The target is the mini-circle protein from Aeromicrobium, or possibly one domain of it. Its site is a patch of helices and neighbouring loops that mixes aromatic rings with charged side chains.

Target sequence: MVRTDTPPAGDERSVQMQMLEYVQQTALFKVRGLSQELARTAPVATSPLTNPASLLNHLRWNEHYWIEVVTLGGDDRAPWSAEHPDGELEAGLTVPIEEIIDGYSEQVQLTRTLLADLDFDAETEKPLKDFHPTVRWVVAHLIEETARHNGHLDLLREMADGSVGD

The starting design is a 71-residue minibinder with three helices: SNDEMIKEVLSIYQFLRNHSRDPSEEELELMRMARELAQRYAAGDTDLKDAYEEFSARFNRYFDRVMLGIN

On the target, one loop runs from Trp80 through Ala82 and Pro85 to Asp86, with the acidic Glu88 just beyond. A helix presents Glu145, Arg148, His149 and His152, and another loop carries Leu128, Lys129 and Phe131. Nothing here is measured: the structures and outcomes are all computed predictions. Each mutant is made from the best design so far, called the working design, and compared with it.

Up, down or flat: where does predicted binding go after A38Q, in the binder's second helix? Far down. The binder's Ala38 rests against the target's Ala82, and with glutamine there the binder can no longer be placed with confidence. A spot that suits a methyl group probably has no room for a longer, polar side chain. The starting design stays.

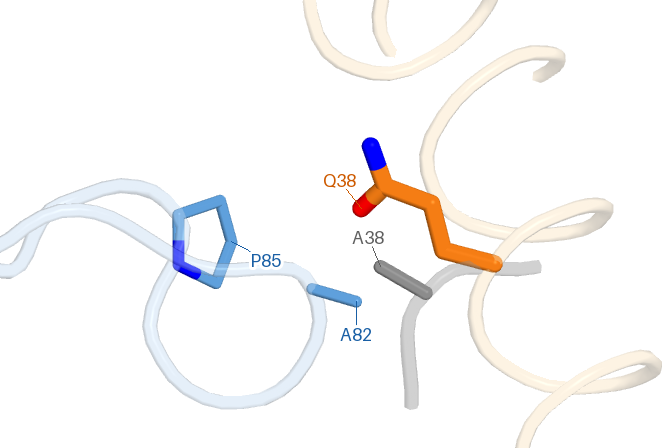
A38Q beside the target's Ala82 and Pro85, with the old side chain in gray, the new one in orange and target residues in blue. Only one of the repeated predictions is pictured each time, with dashes for its possible hydrogen bonds; a bond that most other predictions lack is treated as absent in the text.

Following Q14I, in the first helix, how does the binder compare with the working design? It is predicted to bind comparably. The binder's Gln14 touches the target's Tyr65 and Trp80 and hydrogen bonds to the backbone of Pro85. Isoleucine keeps only the Trp80 contact, while interactions around the target's Lys129 reshuffle. The hydrogen bond seems dispensable, but with nothing gained, Gln14 remains.

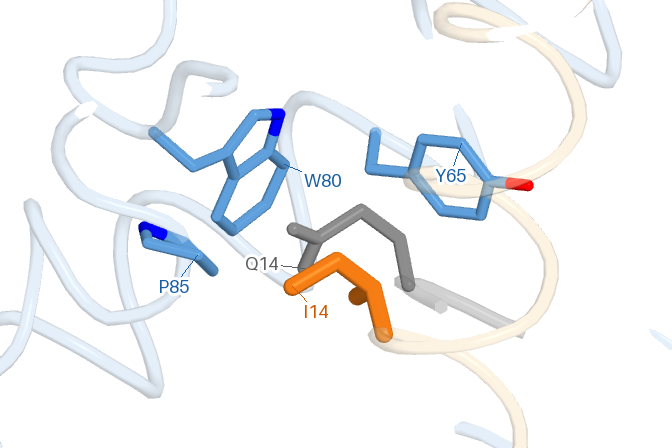
Q14I with the target's Tyr65, Trp80 and Pro85.

Does the R21Y mutant, altered in the loop after the first helix, still hold onto the target as well as before? Yes, about as well, by prediction. The binder's Arg21 lies against the target's Arg148, positive beside positive. Tyrosine removes that pairing, touches the target's Arg148, His149 and His152, and hydrogen bonds to His152. The added contacts bring no clear benefit, so the mutation is dropped.

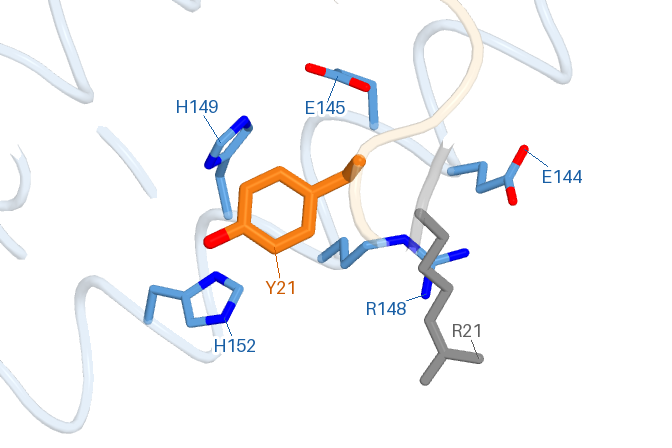
R21Y with the target's Glu145, Arg148, His149 and His152.

True or false: with M67Y, in the third helix, the binder is expected to bind less well than the working design? False; it comes out about the same. Neither methionine nor tyrosine makes a lasting target contact in this comparison, so the ring apparently has little to work with. The binder keeps Met67.

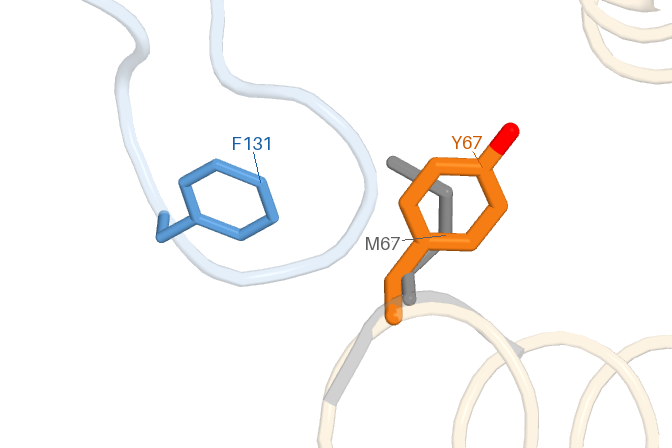
M67Y near the target's Phe131.

Is predicted binding up, down or flat after R17K, in the first helix? Up. The binder's Arg17 forms salt bridges with the target's Asp86 and Glu88 and hydrogen bonds to the backbone of Pro85, and lysine does the same. Elsewhere, the binder's Met67 gains contact with the target's Trp137, while the binder's Phe15 leaves the target's Leu128. Lysine's compact charged tip may fit this acidic spot better, though the contacts do not settle the reason. R17K enters the working design.

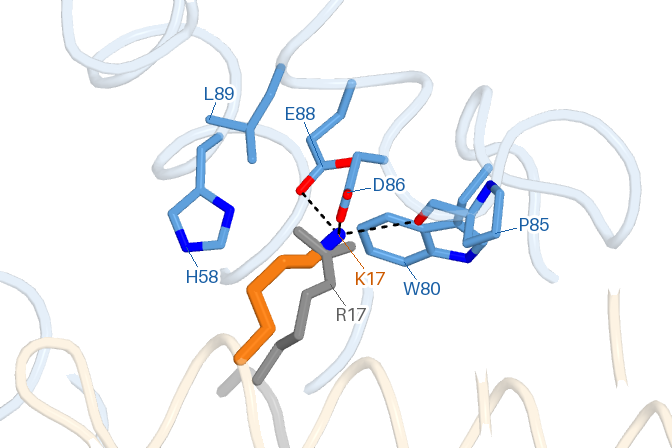
R17K among the target's Trp80, Pro85, Asp86 and Glu88.

How does S11E, also in the first helix, compare with this new working design? Its predicted binding is much the same. The binder's Ser11 hydrogen bonds to the target's Tyr65, whereas the longer, charged glutamate only grazes that ring. The bond appears to count for little, and serine stays.

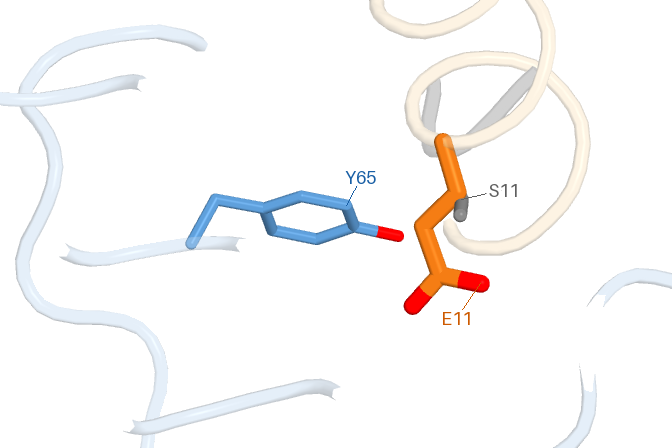
S11E beside the target's Tyr65.

Does the Q14L mutant hold on as well as the working design? Yes, it is modelled to do about as well. Like isoleucine, leucine stays against the target's Trp80 but cannot hydrogen bond to Pro85. Nearby, the binder's Lys17 picks up contact with that tryptophan, and its Asn18 trades hydrogen bonds to the target's His58 and Asn62 for contact with Tyr65. Gains and losses may cancel, and the mutation is set aside.

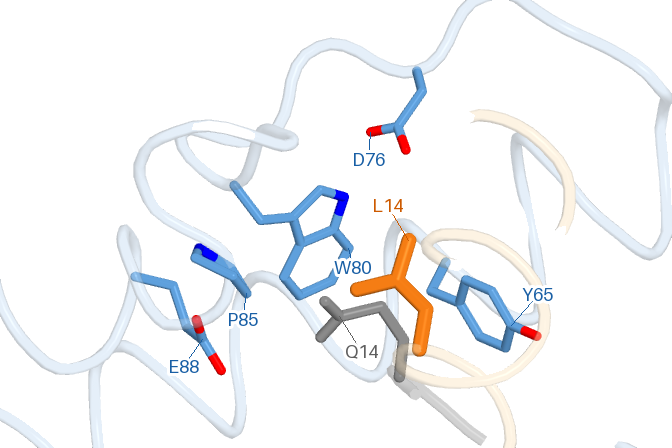
Q14L with the target's Tyr65, Trp80 and Pro85.

True or false: K17M leaves the binder with weaker predicted binding? True, and by a wide margin. Methionine is about as long as lysine but uncharged, so it cannot replace the salt bridges to the target's Asp86 and Glu88 or the hydrogen bond to Pro85. No reliable bound arrangement emerges. This suggests that the charged tip is what matters, and the binder keeps Lys17.

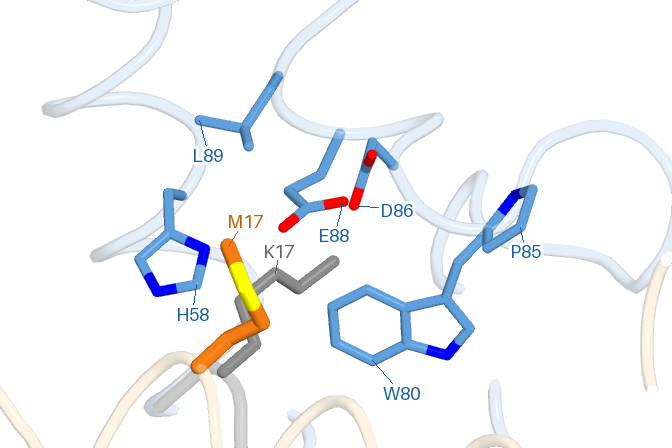
K17M among the target's Trp80, Pro85, Asp86 and Glu88.

Up, down or flat: what does Q14G do to computed binding? Down. Glycine has no side chain, so the contacts with the target's Trp80 and Pro85 disappear. Since isoleucine and leucine manage without the hydrogen bond, the likelier costs are the lost cover for the tryptophan and glycine's tendency to loosen a helix. The binder's Gln14 stays.

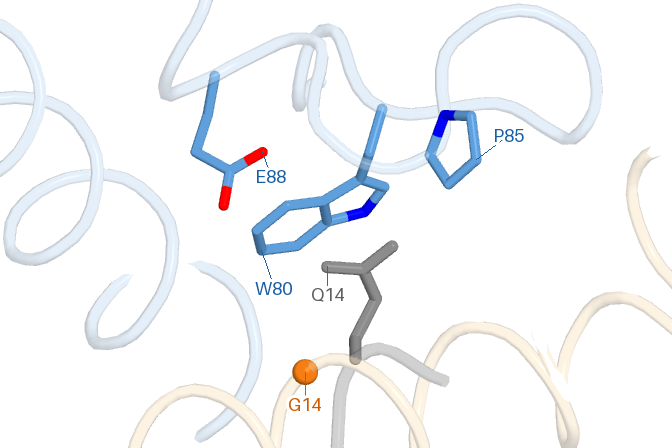
Q14G with the target's Trp80, Pro85 and Glu88.

Following D22Y, in the loop after the first helix, how does the binder compare? It is expected to bind about equally well. The binder's Asp22 has no regular partner on the target at this stage, and tyrosine merely brushes the target's His152, while the binder's Met67 slips off the target's Trp137. So light a touch seems to add little, and the working design is unchanged.

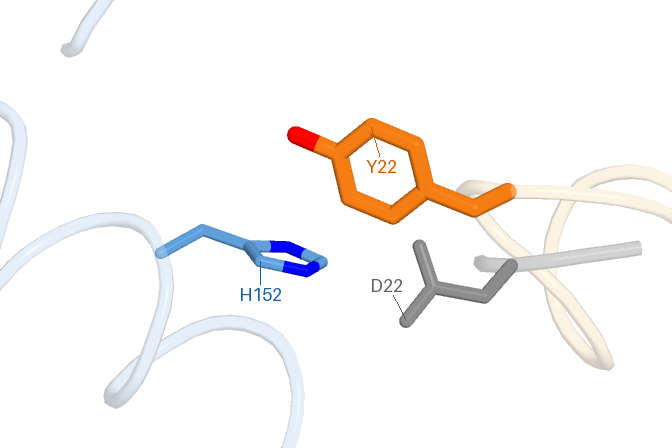
D22Y near the target's His152.

With N18H, in the first helix, does the binder keep its hold? Yes, the predicted hold is about as good. The binder's Asn18 hydrogen bonds to the target's His58 and Asn62. Histidine keeps the bond to Asn62, reaches the target's Tyr65 and Trp80, and adds a backbone hydrogen bond with His141. The site seems to accept either polar side chain, so asparagine remains.

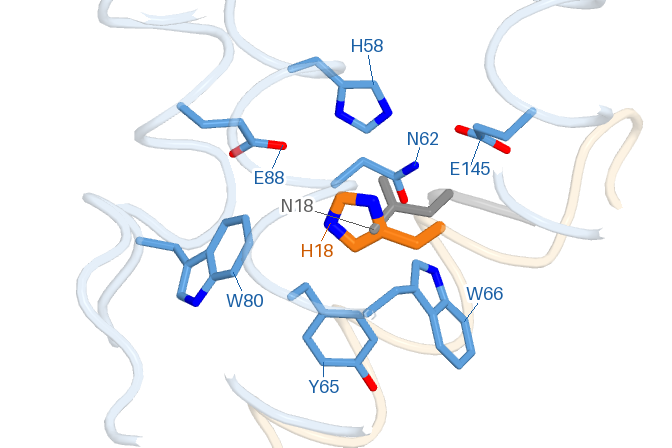
N18H among the target's His58, Asn62, Tyr65 and Trp80.

True or false: with K17F, the binder no longer matches the working design in predicted binding? True, it does worse. Phenylalanine offers a bulky, neutral ring where lysine pairs with the target's Asp86 and Glu88, and the binder's placement becomes uncertain. As with methionine, the missing positive charge is the likely cause. The mutation is discarded.

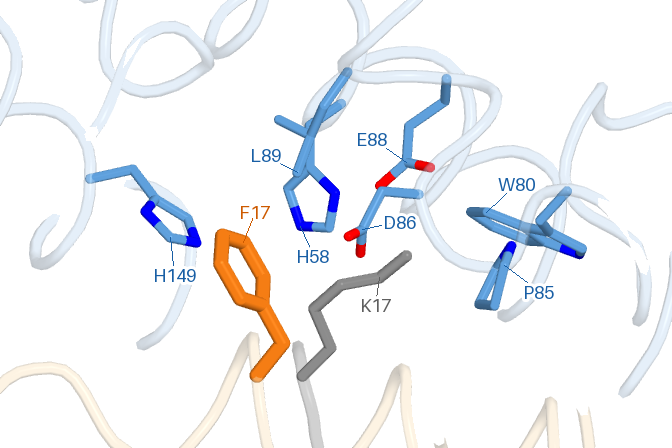
K17F among the target's Trp80, Pro85, Asp86 and Glu88.

Does modelled binding rise, fall or stay flat after F63E, in the third helix? It stays flat. The binder's Phe63 lies against the target's Leu128 and Lys129, and glutamate keeps only Lys129. The binder's Asn60 and Met67 also lose contacts, while its Arg21 gains a salt bridge to the target's Glu144. Such shifts may offset one another, or the ring may contribute little. Phenylalanine stays.

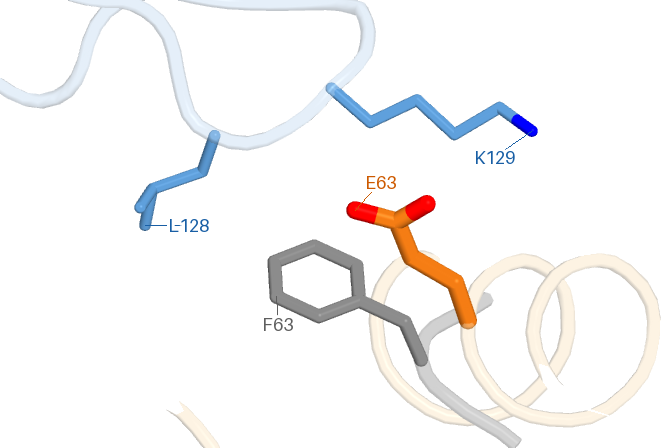
F63E beside the target's Leu128 and Lys129.

How does D64E, one residue along, compare with the working design? Predicted binding is comparable. The binder's Asp64 forms a salt bridge with the target's Lys129, while glutamate, with the same charge and one more carbon, finds no stable partner. Salt bridges exposed to water are often worth little, which may be the case here. The mutation is not kept.

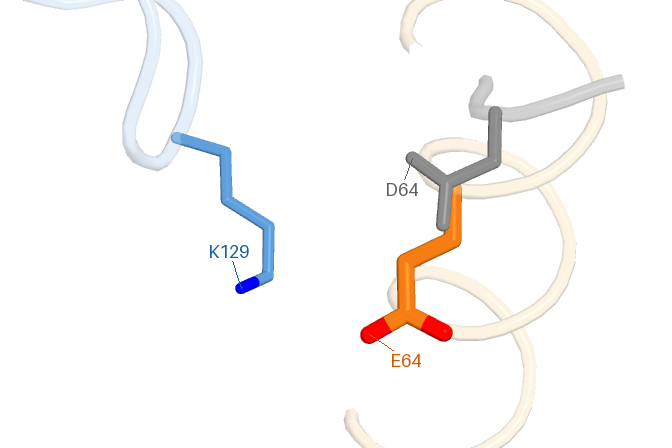
D64E beside the target's Lys129.

Does N60I, in the same helix, hold onto the target as well as before? Yes, about as well in the prediction. Asparagine and isoleucine both lean on the target's Lys129. That lysine parts from the binder's Phe63 and Asp64 and pairs with its Glu8 instead, suggesting a flexible side chain that changes partners cheaply. The binder keeps Asn60.

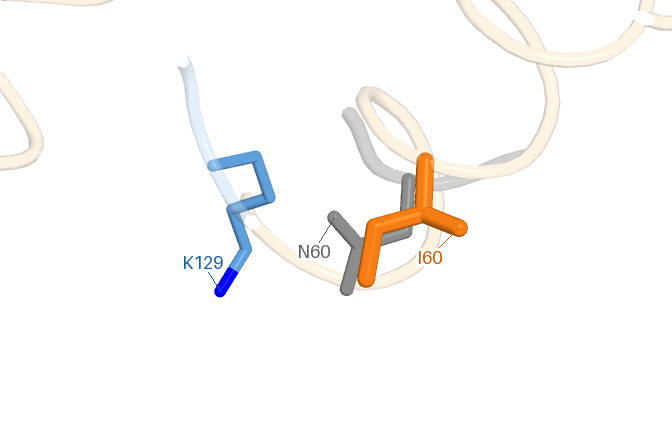
N60I beside the target's Lys129.

True or false: with R21A, the binder is predicted to bind less well than the working design? False; it is predicted to bind far better. The binder's Arg21 sits against the target's positively charged Arg148. Alanine keeps that contact without the charge, also touches the target's His149, and gains a backbone hydrogen bond with Glu145. In the first helix, the binder's Phe15, Lys17 and Asn18 gain packing, although Ser11 and Asn18 give up hydrogen bonding. Charge relief alone is an unlikely explanation, because neutral tyrosine brings no gain in the earlier design. Small size probably lets the loop settle closer to the target's helix. R21A joins R17K in the working design.

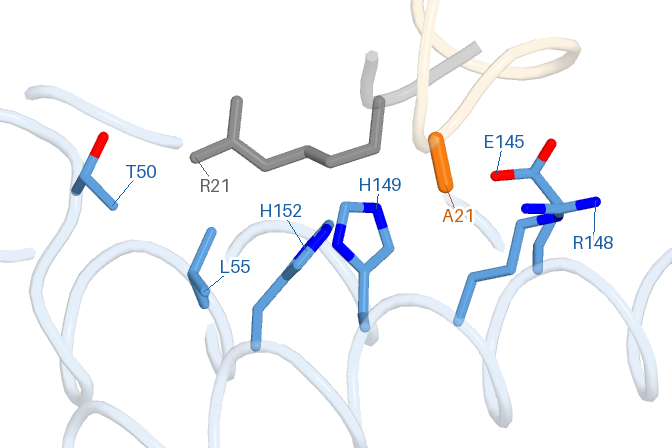
R21A with the target's Glu145, Arg148, His149 and His152.

Up, down or flat: where does predicted binding go after A42V, in the second helix? Up. In the working design, the binder's Ala42 touches only the target's Glu83. Valine keeps that contact and reaches Ala82 as well, so its branched side chain plausibly fills a small gap against the target's loop. The mutation is carried forward.

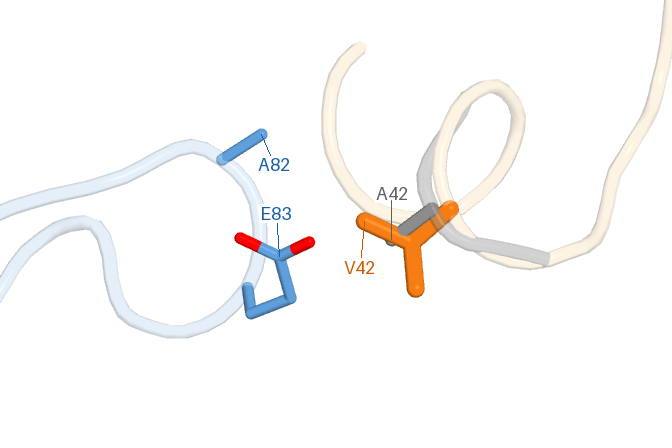
A42V beside the target's Ala82 and Glu83.

The best design overall combines R17K, R21A and A42V. Its interface is modelled with confidence, and it is predicted to bind far better than the starting design.

Final sequence: SNDEMIKEVLSIYQFLKNHSADPSEEELELMRMARELAQRYVAGDTDLKDAYEEFSARFNRYFDRVMLGIN

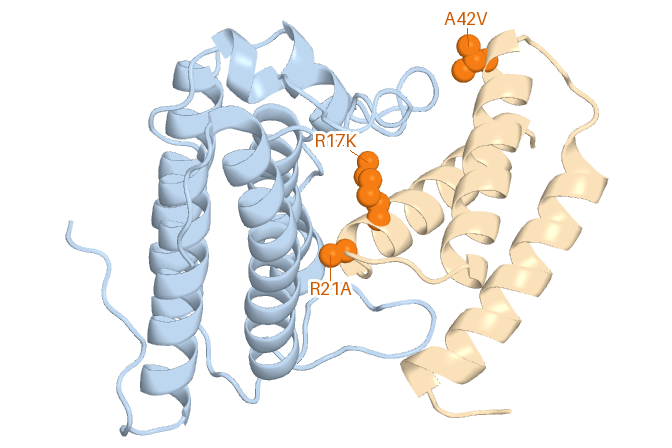
The whole final complex, with the target in pale blue, the binder in pale orange and the side chains changed by R17K, R21A and A42V as orange spheres.

So what does this target want from a binder? The predictions favor an interface built around the first helix and the loop after it. Binder position 17 needs a positive charge facing the target's Asp86 and Glu88, with lysine preferred to arginine. Position 21 does best with a small, neutral alanine beside the target's Arg148 and His149. Position 14 needs a side chain that covers the target's Trp80, and glutamine, isoleucine and leucine all serve. Where the second helix meets the target's Ala82, the fit appears sensitive to size, favoring alanine at binder position 38 and valine at 42.

The predictions argue against hydrophobic replacements at binder position 17, glycine at 14 and glutamine at 38, and they favor neither arginine nor tyrosine at 21. The third helix, facing the target's Lys129 loop, tolerates each mutation tried there but gains from none.